# Mutating an antibody Fv against a JAB1/MPN/MOV34 domain

The target is a JAB1/MPN/MOV34 metalloenzyme domain-containing protein from Sphingomonadales.

Target sequence: MWVMEIEVTSAVLKRLRSEAERAAPEECCGILLGGGNSIADALPAANVAQDPRRHFEVDPQTLVDAHRAARAGGPEVAGYYHSHPMGPAFPSATDRAMASGDGRIWAIIGKDDVTFWRDGEEGFLRLSCRLRER

Starting Fv, with VH and VL each numbered sequentially: VH: QVQLVQSGGGLVKPGGSLRLSCAASGFTLSNYQMSWIRQAPGKGLEWVSDIFQDGNIIEYADFVKGRLTISRDNVKNSMYLHMNSLRVEDTAVYYCARIGGRRYVWGQGTLVTVSA VL: EIVMTQSPGTLSLSPGETATLSCRASQMLDDYAIAWYQQRRGQAPRLLIYGDTKRATDTPDRFRGSGSGTDFILTISRLEPEDFAVYYCQYESDFRMTFGQGTKLEIK

Here is the predicted structure of the unmutated complex.
């Protein structure tokens, strides 16, 4: 009943997996673009965390630019992604601490899977994913 | 109204077994990371175990050594702590908790007493 | 293995005063790894602070978390009678939790 579904394009999934492989053993990160329940693009960002092997921090300029583009009529910022190269595709304590409860989508890329979460006021809620060509 | 209601505690002899229950209402338990945390009389909090949203990942504290196992029944919207080979040092109040976000939800605690 | 050591063990103060509770880690911790809990007598713990400094839901603004690395502090300004309780710091990493032994804040 409480499980929510999102739509993700195959291109986004391929991009996320490729970015995670490229960055390992460091965490990759970036921005998900689309609507409230749909992810149509992913925008890679530099991980500017002090220890990128254990944490991620999206480059602030990339985030500001994505919001400016959305205000100018471009795609909305639907959420964020990052990888756990050494761990499961589940939110860590640090992920929970950094989450603001703003309803945005988080994608987490683990070794064997990509998982999607809604950042709710009551915590991360696991989302089911439906693949879409557009 | 969101709550966790615990049951199943009691007095048991060393080497014995017990099952603690934690029933959720007002939310779907399997959508959240859930935790067992215990507190021996007069002592501090001690983490026991977590079960993650789809049940694929379960973590235990080192002291558990296979004696305590966590499980979940999605139909009953409940989780359990199966306790075996209990020792006197396992005497504690056991709390279940929903982890996540800016608010954790706690059960009321269940006392387990292990004595000869 | 990381050990969290809290000090003092007991702190005796009067309402209206400011409490300073310390939590020391046995090694450098990553940012955003610390939470603070309040436990009143006979009650389950309550999350007060997470991510080192962020107040949980319904945490009054008189509760402030600070510190980094190995030294973390919970400051409680303008103590109210309901603030006299036991406080725990907690570190969480790699999906595992470690609690400090607690500081009892009691009325003088």
């Amino acid at each position: 009943m409480w499980v929510m579904e999102i739509e993700v394009t195959s291109a986004v999934l391929k991009r996320l997996r490729s970015e995670a492989e490229r960055a390992a053993p460091e965490e990759c990160c970036g921005i998900l673009l689309g609507g409230g329940n749909s992810i149509a693009d992913a925008l890679p960002a530099a991980n500017v965390a002090q220890d990128p092997r254990r944490h991620f921090e999206v480059d602030p300029q990339t985030l500001v630019d994505a919001h400016r583009a959305a205000r100018a009529g471009g795609p909305e910022v639907a959420g964020y992604y990052h990888s756990h190269p050494m761990g499961p595709a589940f939110p860590s304590a640090t992920d929970r601490a950094m989450a603001s409860g703003d309803g945005r989508i988080w994608a987490i890329i683990g070794k064997d899977d990509v998982t999607f979460w809604r950042d709710g006021e009551e915590g991360f809620l696991r989302l089911s994913c439906r693949l879409r060509e557009r | 109204q969101v709550q966790l209601v615990q049951s199943g505690g009691g007095l048991v002899k060393p080497g014995g077994s017990l099952r603690l229950s934690c029933a959720a209402s007002g939310f779907t338990l399997s959508n959240y990371q859930m935790s067992w945390i215990r507190q021996a009389p007069g002592k501090g909090l001690e983490w026991v175990s977590d079960i993650f949203q789809d049940g694929n990942i379960i973590e235990y504290a080192d002291f558990v050594k296979g004696r305590l196992t966590i499980s979940r029944d999605n139909v009953k919207n409940s989780m359990y702590l199966h306790m075996n080979s209990l020792r006197v040092e396992d005497t504690a109040v056991y709390y279940c908790a929903r982890i996540g976000g800016r608010r954790y939800v706690w059960g009321q605690g269940t006392l387990v007493t292990v004595s000869a | 293995e990381i050990v969290m050591t809290q000090s003092p063990g007991t702190l005796s103060l009067s309402p209206g005063e400011t409490a300073t509770l310390s939590c020391r880690a046995s090694q450098m911790l990553d940012d955003y790894a610390i939470a603070w809990y309040q436990q009143r007598r006979g009650q389950a713990p309550r999350l007060l602070i997470y991510g080192d400094t962020k107040r949980a839901t319904d945490t009054p603004d008189r509760f402030r978390g600070s510190g980094s690395g190995t030294d973390f502090i919970l400051t409680i300004s303008r103590l109210e009678p309901e603030d006299f309780a036991v406080y725990y710091c907690q570190y969480e990493s790699d999906f595992r939790m470690t609690f400090g032994q607690g500081t009892k804040l009691e009325i003088k």

All structures and binding effects here are predictions drawn from computer-modelled interfaces, not measurements.

## 1. VH D54L + VL D94E

The predicted effect of VH D54L + VL D94E on binding is strongly negative. In the baseline, the best design so far, VH Asp54 in CDR-H2 grazes target Phe90 and Arg126, while VL Asp94 in CDR-L3 has no lasting contact. The variant cannot be placed reliably on the target. Leucine removes a negative charge near Arg126, which may matter, but neither mutation can be blamed alone. The starting design remains the baseline.

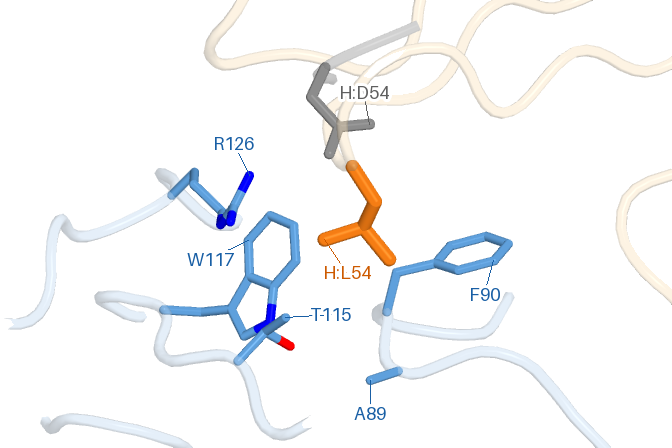
VH D54L is shown near target Phe90, Trp117 and Arg126, with the old side chain gray, the new one orange and target residues blue. In every panel, a dashed line is a polar contact in that particular model; the text follows the consensus of the predictions, so the two can differ.

## 2. VL G51K + VL F95L

VL G51K + VL F95L probably makes a much worse binder, according to the model. VL Gly51 in CDR-L2 just reaches Ala97 on a target helix, and VL Phe95 in CDR-L3 rests against target Pro88. No dependable pose emerges after the change. Lysine may crowd the helix, or leucine may be a poor substitute for a flat ring against proline. Both mutations are discarded.

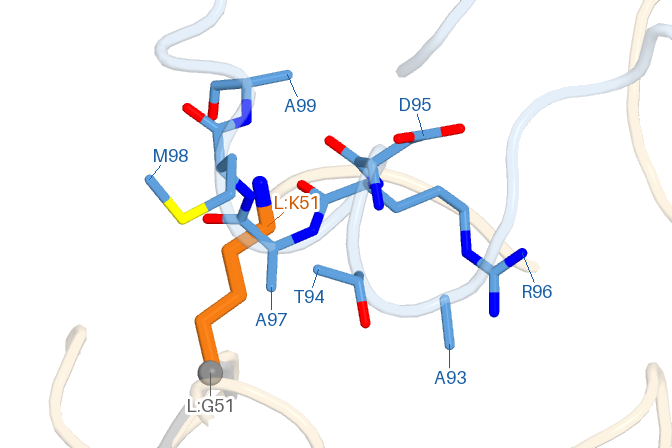
VL G51K, laid onto the earlier design's pose, is shown beside target residues Ala93 to Ala99.

## 3. VL F95Y

The model says VL F95Y strengthens the interface. Where phenylalanine meets only target Pro88, tyrosine lies against Pro88, Phe90 and Ser92 and forms a hydrogen bond to the Phe90 backbone. Tyrosine keeps the ring and adds a hydroxyl, a combination that appears to suit a loop offering both nonpolar side chains and accessible backbone. This variant becomes the baseline.

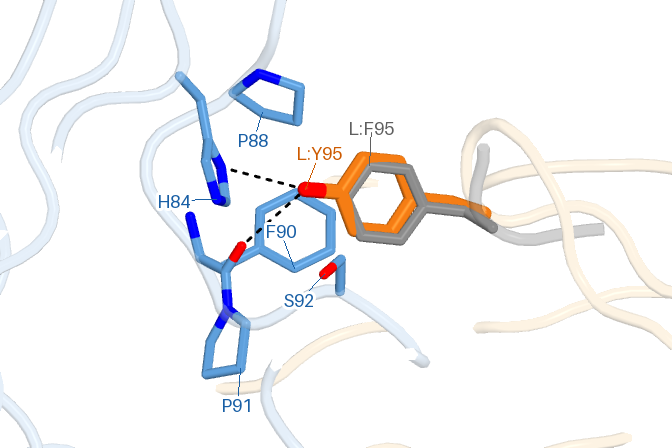
VL F95Y is shown with target His84, Pro88, Phe90 and Ser92.

## 4. VL Y95E

Given VL Y95E, the model expects diminished binding. Glutamate keeps none of the tyrosine's contacts with the target loop. The loss also spreads: VH Phe52 no longer rests on target Phe90, and VL Tyr32 loses target Thr94. A flexible, charged side chain seems unable to replace the ring, which may help seat the surrounding loops. VL Tyr95 stays.

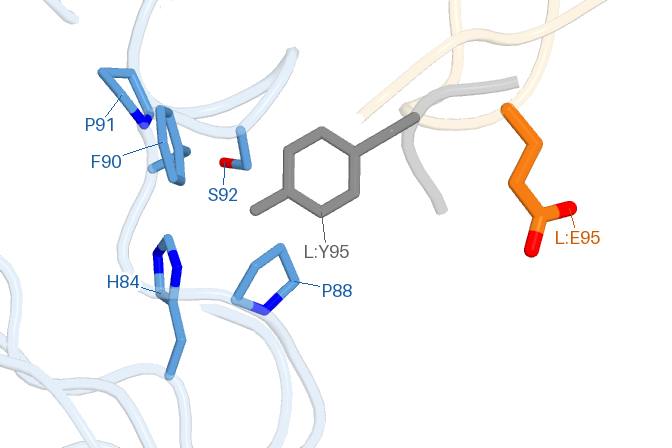
VL Y95E is shown beside target Pro88, Phe90 and Ser92.

## 5. VH R103N

Against the baseline, VH R103N leaves predicted affinity about level. VH Arg103 in CDR-H3 forms a salt bridge with target Glu122, whereas the shorter, neutral asparagine has no persistent contact. The bridge thus appears dispensable, perhaps because VH Arg98 can pair with the same glutamate, as it does in the starting design. The baseline is unchanged.

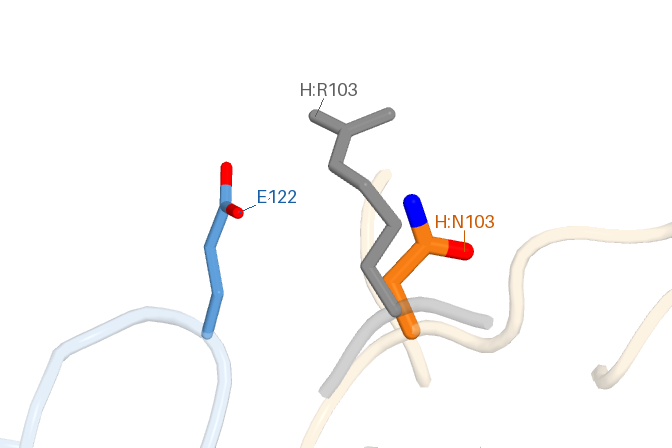
VH R103N is shown with target Glu122.

## 6. VH I57V + VL Y32F

After VH I57V + VL Y32F, modelled binding moves neither up nor down to any clear degree. In CDR-H2, shortening VH Ile57 to valine keeps target Phe90 but gives up Pro88. In CDR-L1, VL Tyr32 touches target Thr94, and phenylalanine touches both Thr94 and Met98. A small loss may offset a small gain, or both mutations may be neutral. Neither is kept.

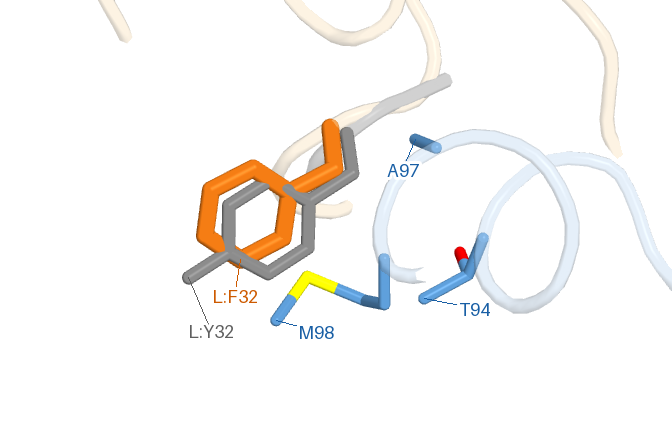
VL Y32F is shown against target Thr94, Ala97 and Met98.

## 7. VL Y50R

VL Y50R has a strongly negative predicted effect on binding. Although VL Tyr50 is a framework residue, it lies directly against target Ala97. With arginine there, the model finds no convincing arrangement of the complex. The mutation plausibly strips an aromatic cover from the alanine's methyl group and brings positive charge close to target Arg96. The tyrosine is retained.

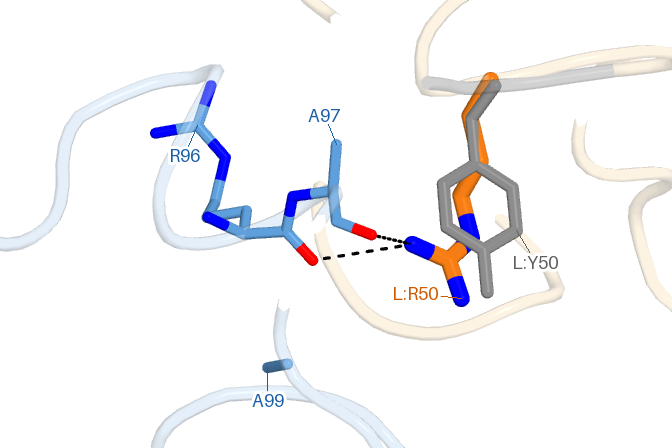
VL Y50R is shown near target Arg96, Ala97 and Ala99.

## 8. VL Y95W

VL Y95W is predicted to be a roughly neutral change. Tryptophan keeps the contacts with target Pro88, Phe90 and Ser92 and extends to His84 and Pro91. Its hydrogen bond goes to the backbone of Pro91 instead of Phe90. The site appears to accept either large aromatic with a hydrogen-bond donor, and the wider footprint brings no clear benefit. The baseline keeps tyrosine.

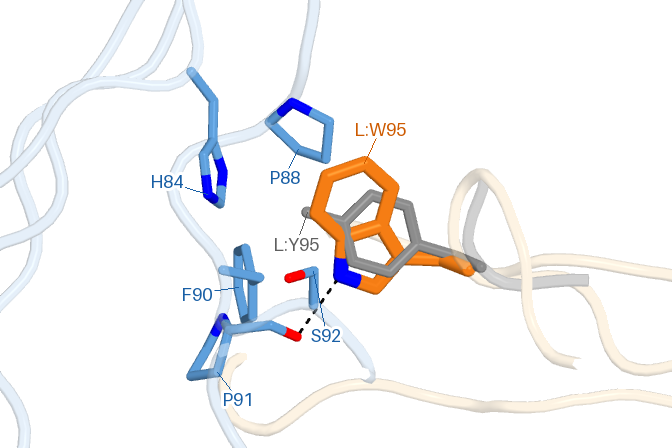
VL Y95W is shown with target His84, Pro88, Phe90, Pro91 and Ser92.

## 9. VL Y95V

The model says VL Y95V greatly weakens the interface. The baseline's ring packing and hydrogen bond to target Phe90 give way to a complex with no well-defined pose. Valine is hydrophobic, but it is probably too short to span the loop, and its side chain cannot form hydrogen bonds. The contacts do not explain why it fares worse than glutamate. The mutation is dropped.

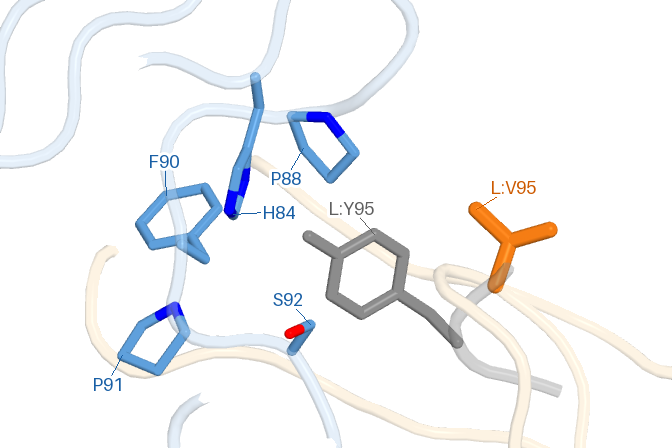
VL Y95V is shown near target Pro88, Phe90 and Ser92.

## 10. VH R103F + VL Y95V

Given VH R103F + VL Y95V, the expected binding is sharply diminished. The pair removes the VH Arg103 salt bridge to target Glu122 along with the tyrosine on the Pro88 to Ser92 loop, and the pose is again uncertain. VL Y95V alone suffices for such a loss, so all that can be said of VH Phe103 is that it provides no rescue. The baseline stands.

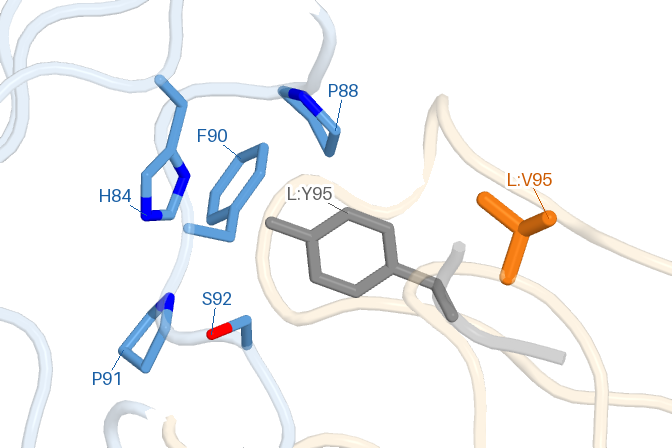
VL Y95V is shown with target His84, Pro88, Phe90 and Ser92.

## 11. VH G55D + VL G51M

Relative to the baseline, VH G55D + VL G51M lowers predicted affinity steeply. VH Gly55 in CDR-H2 makes no regular contact, and VL Gly51 only brushes target Ala97. The variant settles into no trustworthy pose. Both variants that enlarge VL Gly51 fare badly, suggesting little room beside the helix, but each carries a second mutation. Here, replacing VH Gly55 could also strain its loop. Both glycines stay.

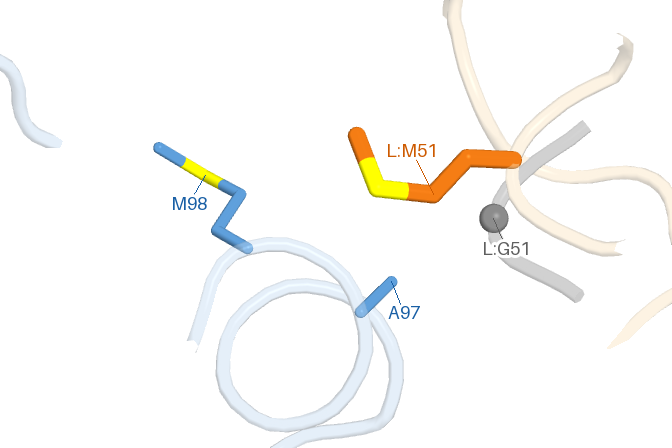
VL G51M is shown next to target Ala97 and Met98.

## 12. VH Y32H

After VH Y32H, modelled binding moves upward. VH Tyr32 in CDR-H1 leans on target Leu125, while the smaller histidine only skims Glu122. Elsewhere, VH Gln53 gains a hydrogen bond to the backbone of Phe124 on a target strand. The benefit may therefore be indirect, with the smaller ring letting CDR-H2 settle against that strand. The mutation joins VL F95Y in the baseline.

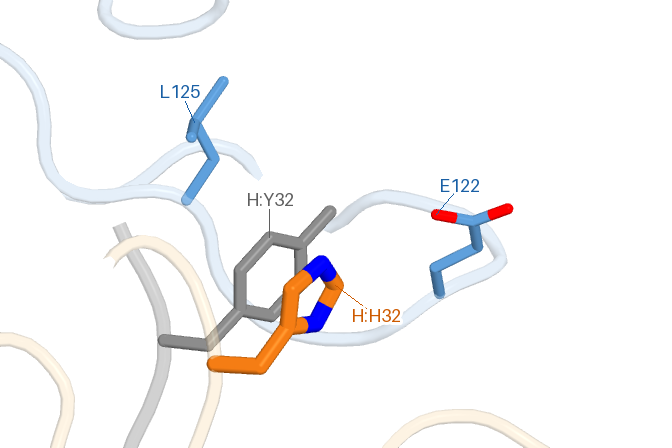
VH Y32H is shown with target Glu122 and Leu125.

## 13. VH I57Y + VL D94N

The predicted effect of VH I57Y + VL D94N on binding is positive. VH Tyr57 meets the same target Pro88 and Phe90 as isoleucine, and VL position 94 has no stable contact as either aspartate or asparagine. VL Tyr95, however, gains a hydrogen bond to target His84. A broader ring may fit the loop better, or removing a charge may adjust CDR-L3, and the two effects cannot be separated. Both mutations are carried forward.

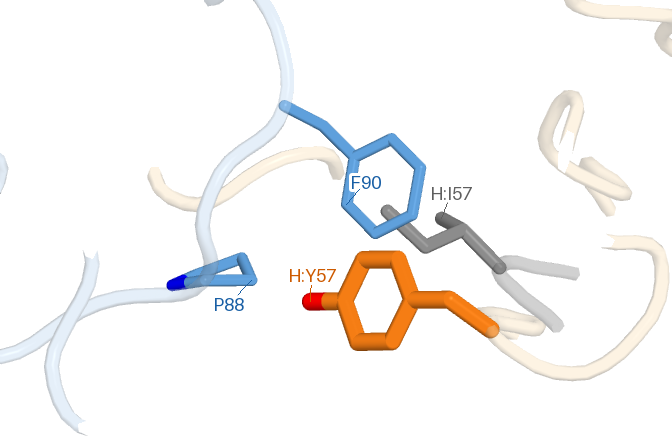
VH I57Y is shown against target Pro88 and Phe90.

## 14. VL Y32L + VL D52N

VL Y32L + VL D52N probably makes a better binder, according to the model. VL Leu32 keeps the tyrosine's contacts with target Thr94 and Met98 and adds Ala97. VL position 52 in CDR-L2 has no consistent contact before or after.

The nearby polar network also shifts. VL Asp30 gives up its salt bridge to target Arg54 and forms hydrogen bonds with target His55 and Thr94, which lose their bonds to the VL Asp31 backbone. VL Glu92 gains a hydrogen bond to the backbone of target Ala93. Leucine may nestle more closely against the helix, though the loss of charge at VL position 52 could also contribute. Both mutations enter the baseline.

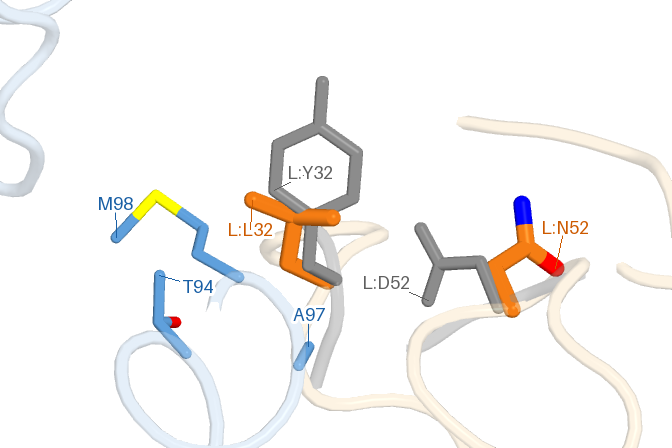
VL Y32L + VL D52N is shown with target Thr94, Ala97 and Met98.

## The resulting design

The best design overall carries VH Y32H + VH I57Y + VL Y32L + VL D52N + VL D94N + VL F95Y. It is predicted to bind far better than the starting Fv, and its interface is modelled with confidence.

Final sequence: VH: QVQLVQSGGGLVKPGGSLRLSCAASGFTLSNHQMSWIRQAPGKGLEWVSDIFQDGNYIEYADFVKGRLTISRDNVKNSMYLHMNSLRVEDTAVYYCARIGGRRYVWGQGTLVTVSA VL: EIVMTQSPGTLSLSPGETATLSCRASQMLDDLAIAWYQQRRGQAPRLLIYGNTKRATDTPDRFRGSGSGTDFILTISRLEPEDFAVYYCQYESNYRMTFGQGTKLEIK

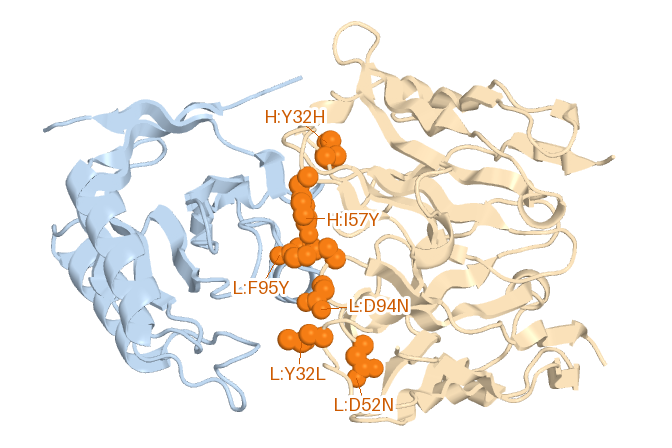
The final complex is shown with the target pale blue, the binder pale orange and side chains that differ from the start as orange spheres.

## What this target wants from a binder

At the target's Pro88 to Ser92 loop, the predictions favor aromatic side chains. VL position 95 does best with a large ring that can donate a hydrogen bond, either tyrosine or tryptophan. VH Phe52 and VH Tyr57 add packing around target Phe90.

Along the target's Ala93 to Met98 helix, the favored design places nonpolar surfaces, VL Leu32 and VL Tyr50, against Ala97, with VL Lys54 bonding to its backbone. Target Arg96 takes an acid, VL Glu92, and an amide, VH Gln33. At the edges, VH Arg98 and VH His32 meet target Glu122, VH Gln53 engages target Trp117 and Phe124, and VL Asp30 bonds to target His55 and Thr94. These roles mostly rest on modelled contacts alone, since few of these residues are varied.

The predictions argue against valine or glutamate at VL position 95 and arginine at VL position 50. More tentatively, because the evidence comes from paired mutations, they favor keeping VL Gly51, VH Asp54 and VH Gly55.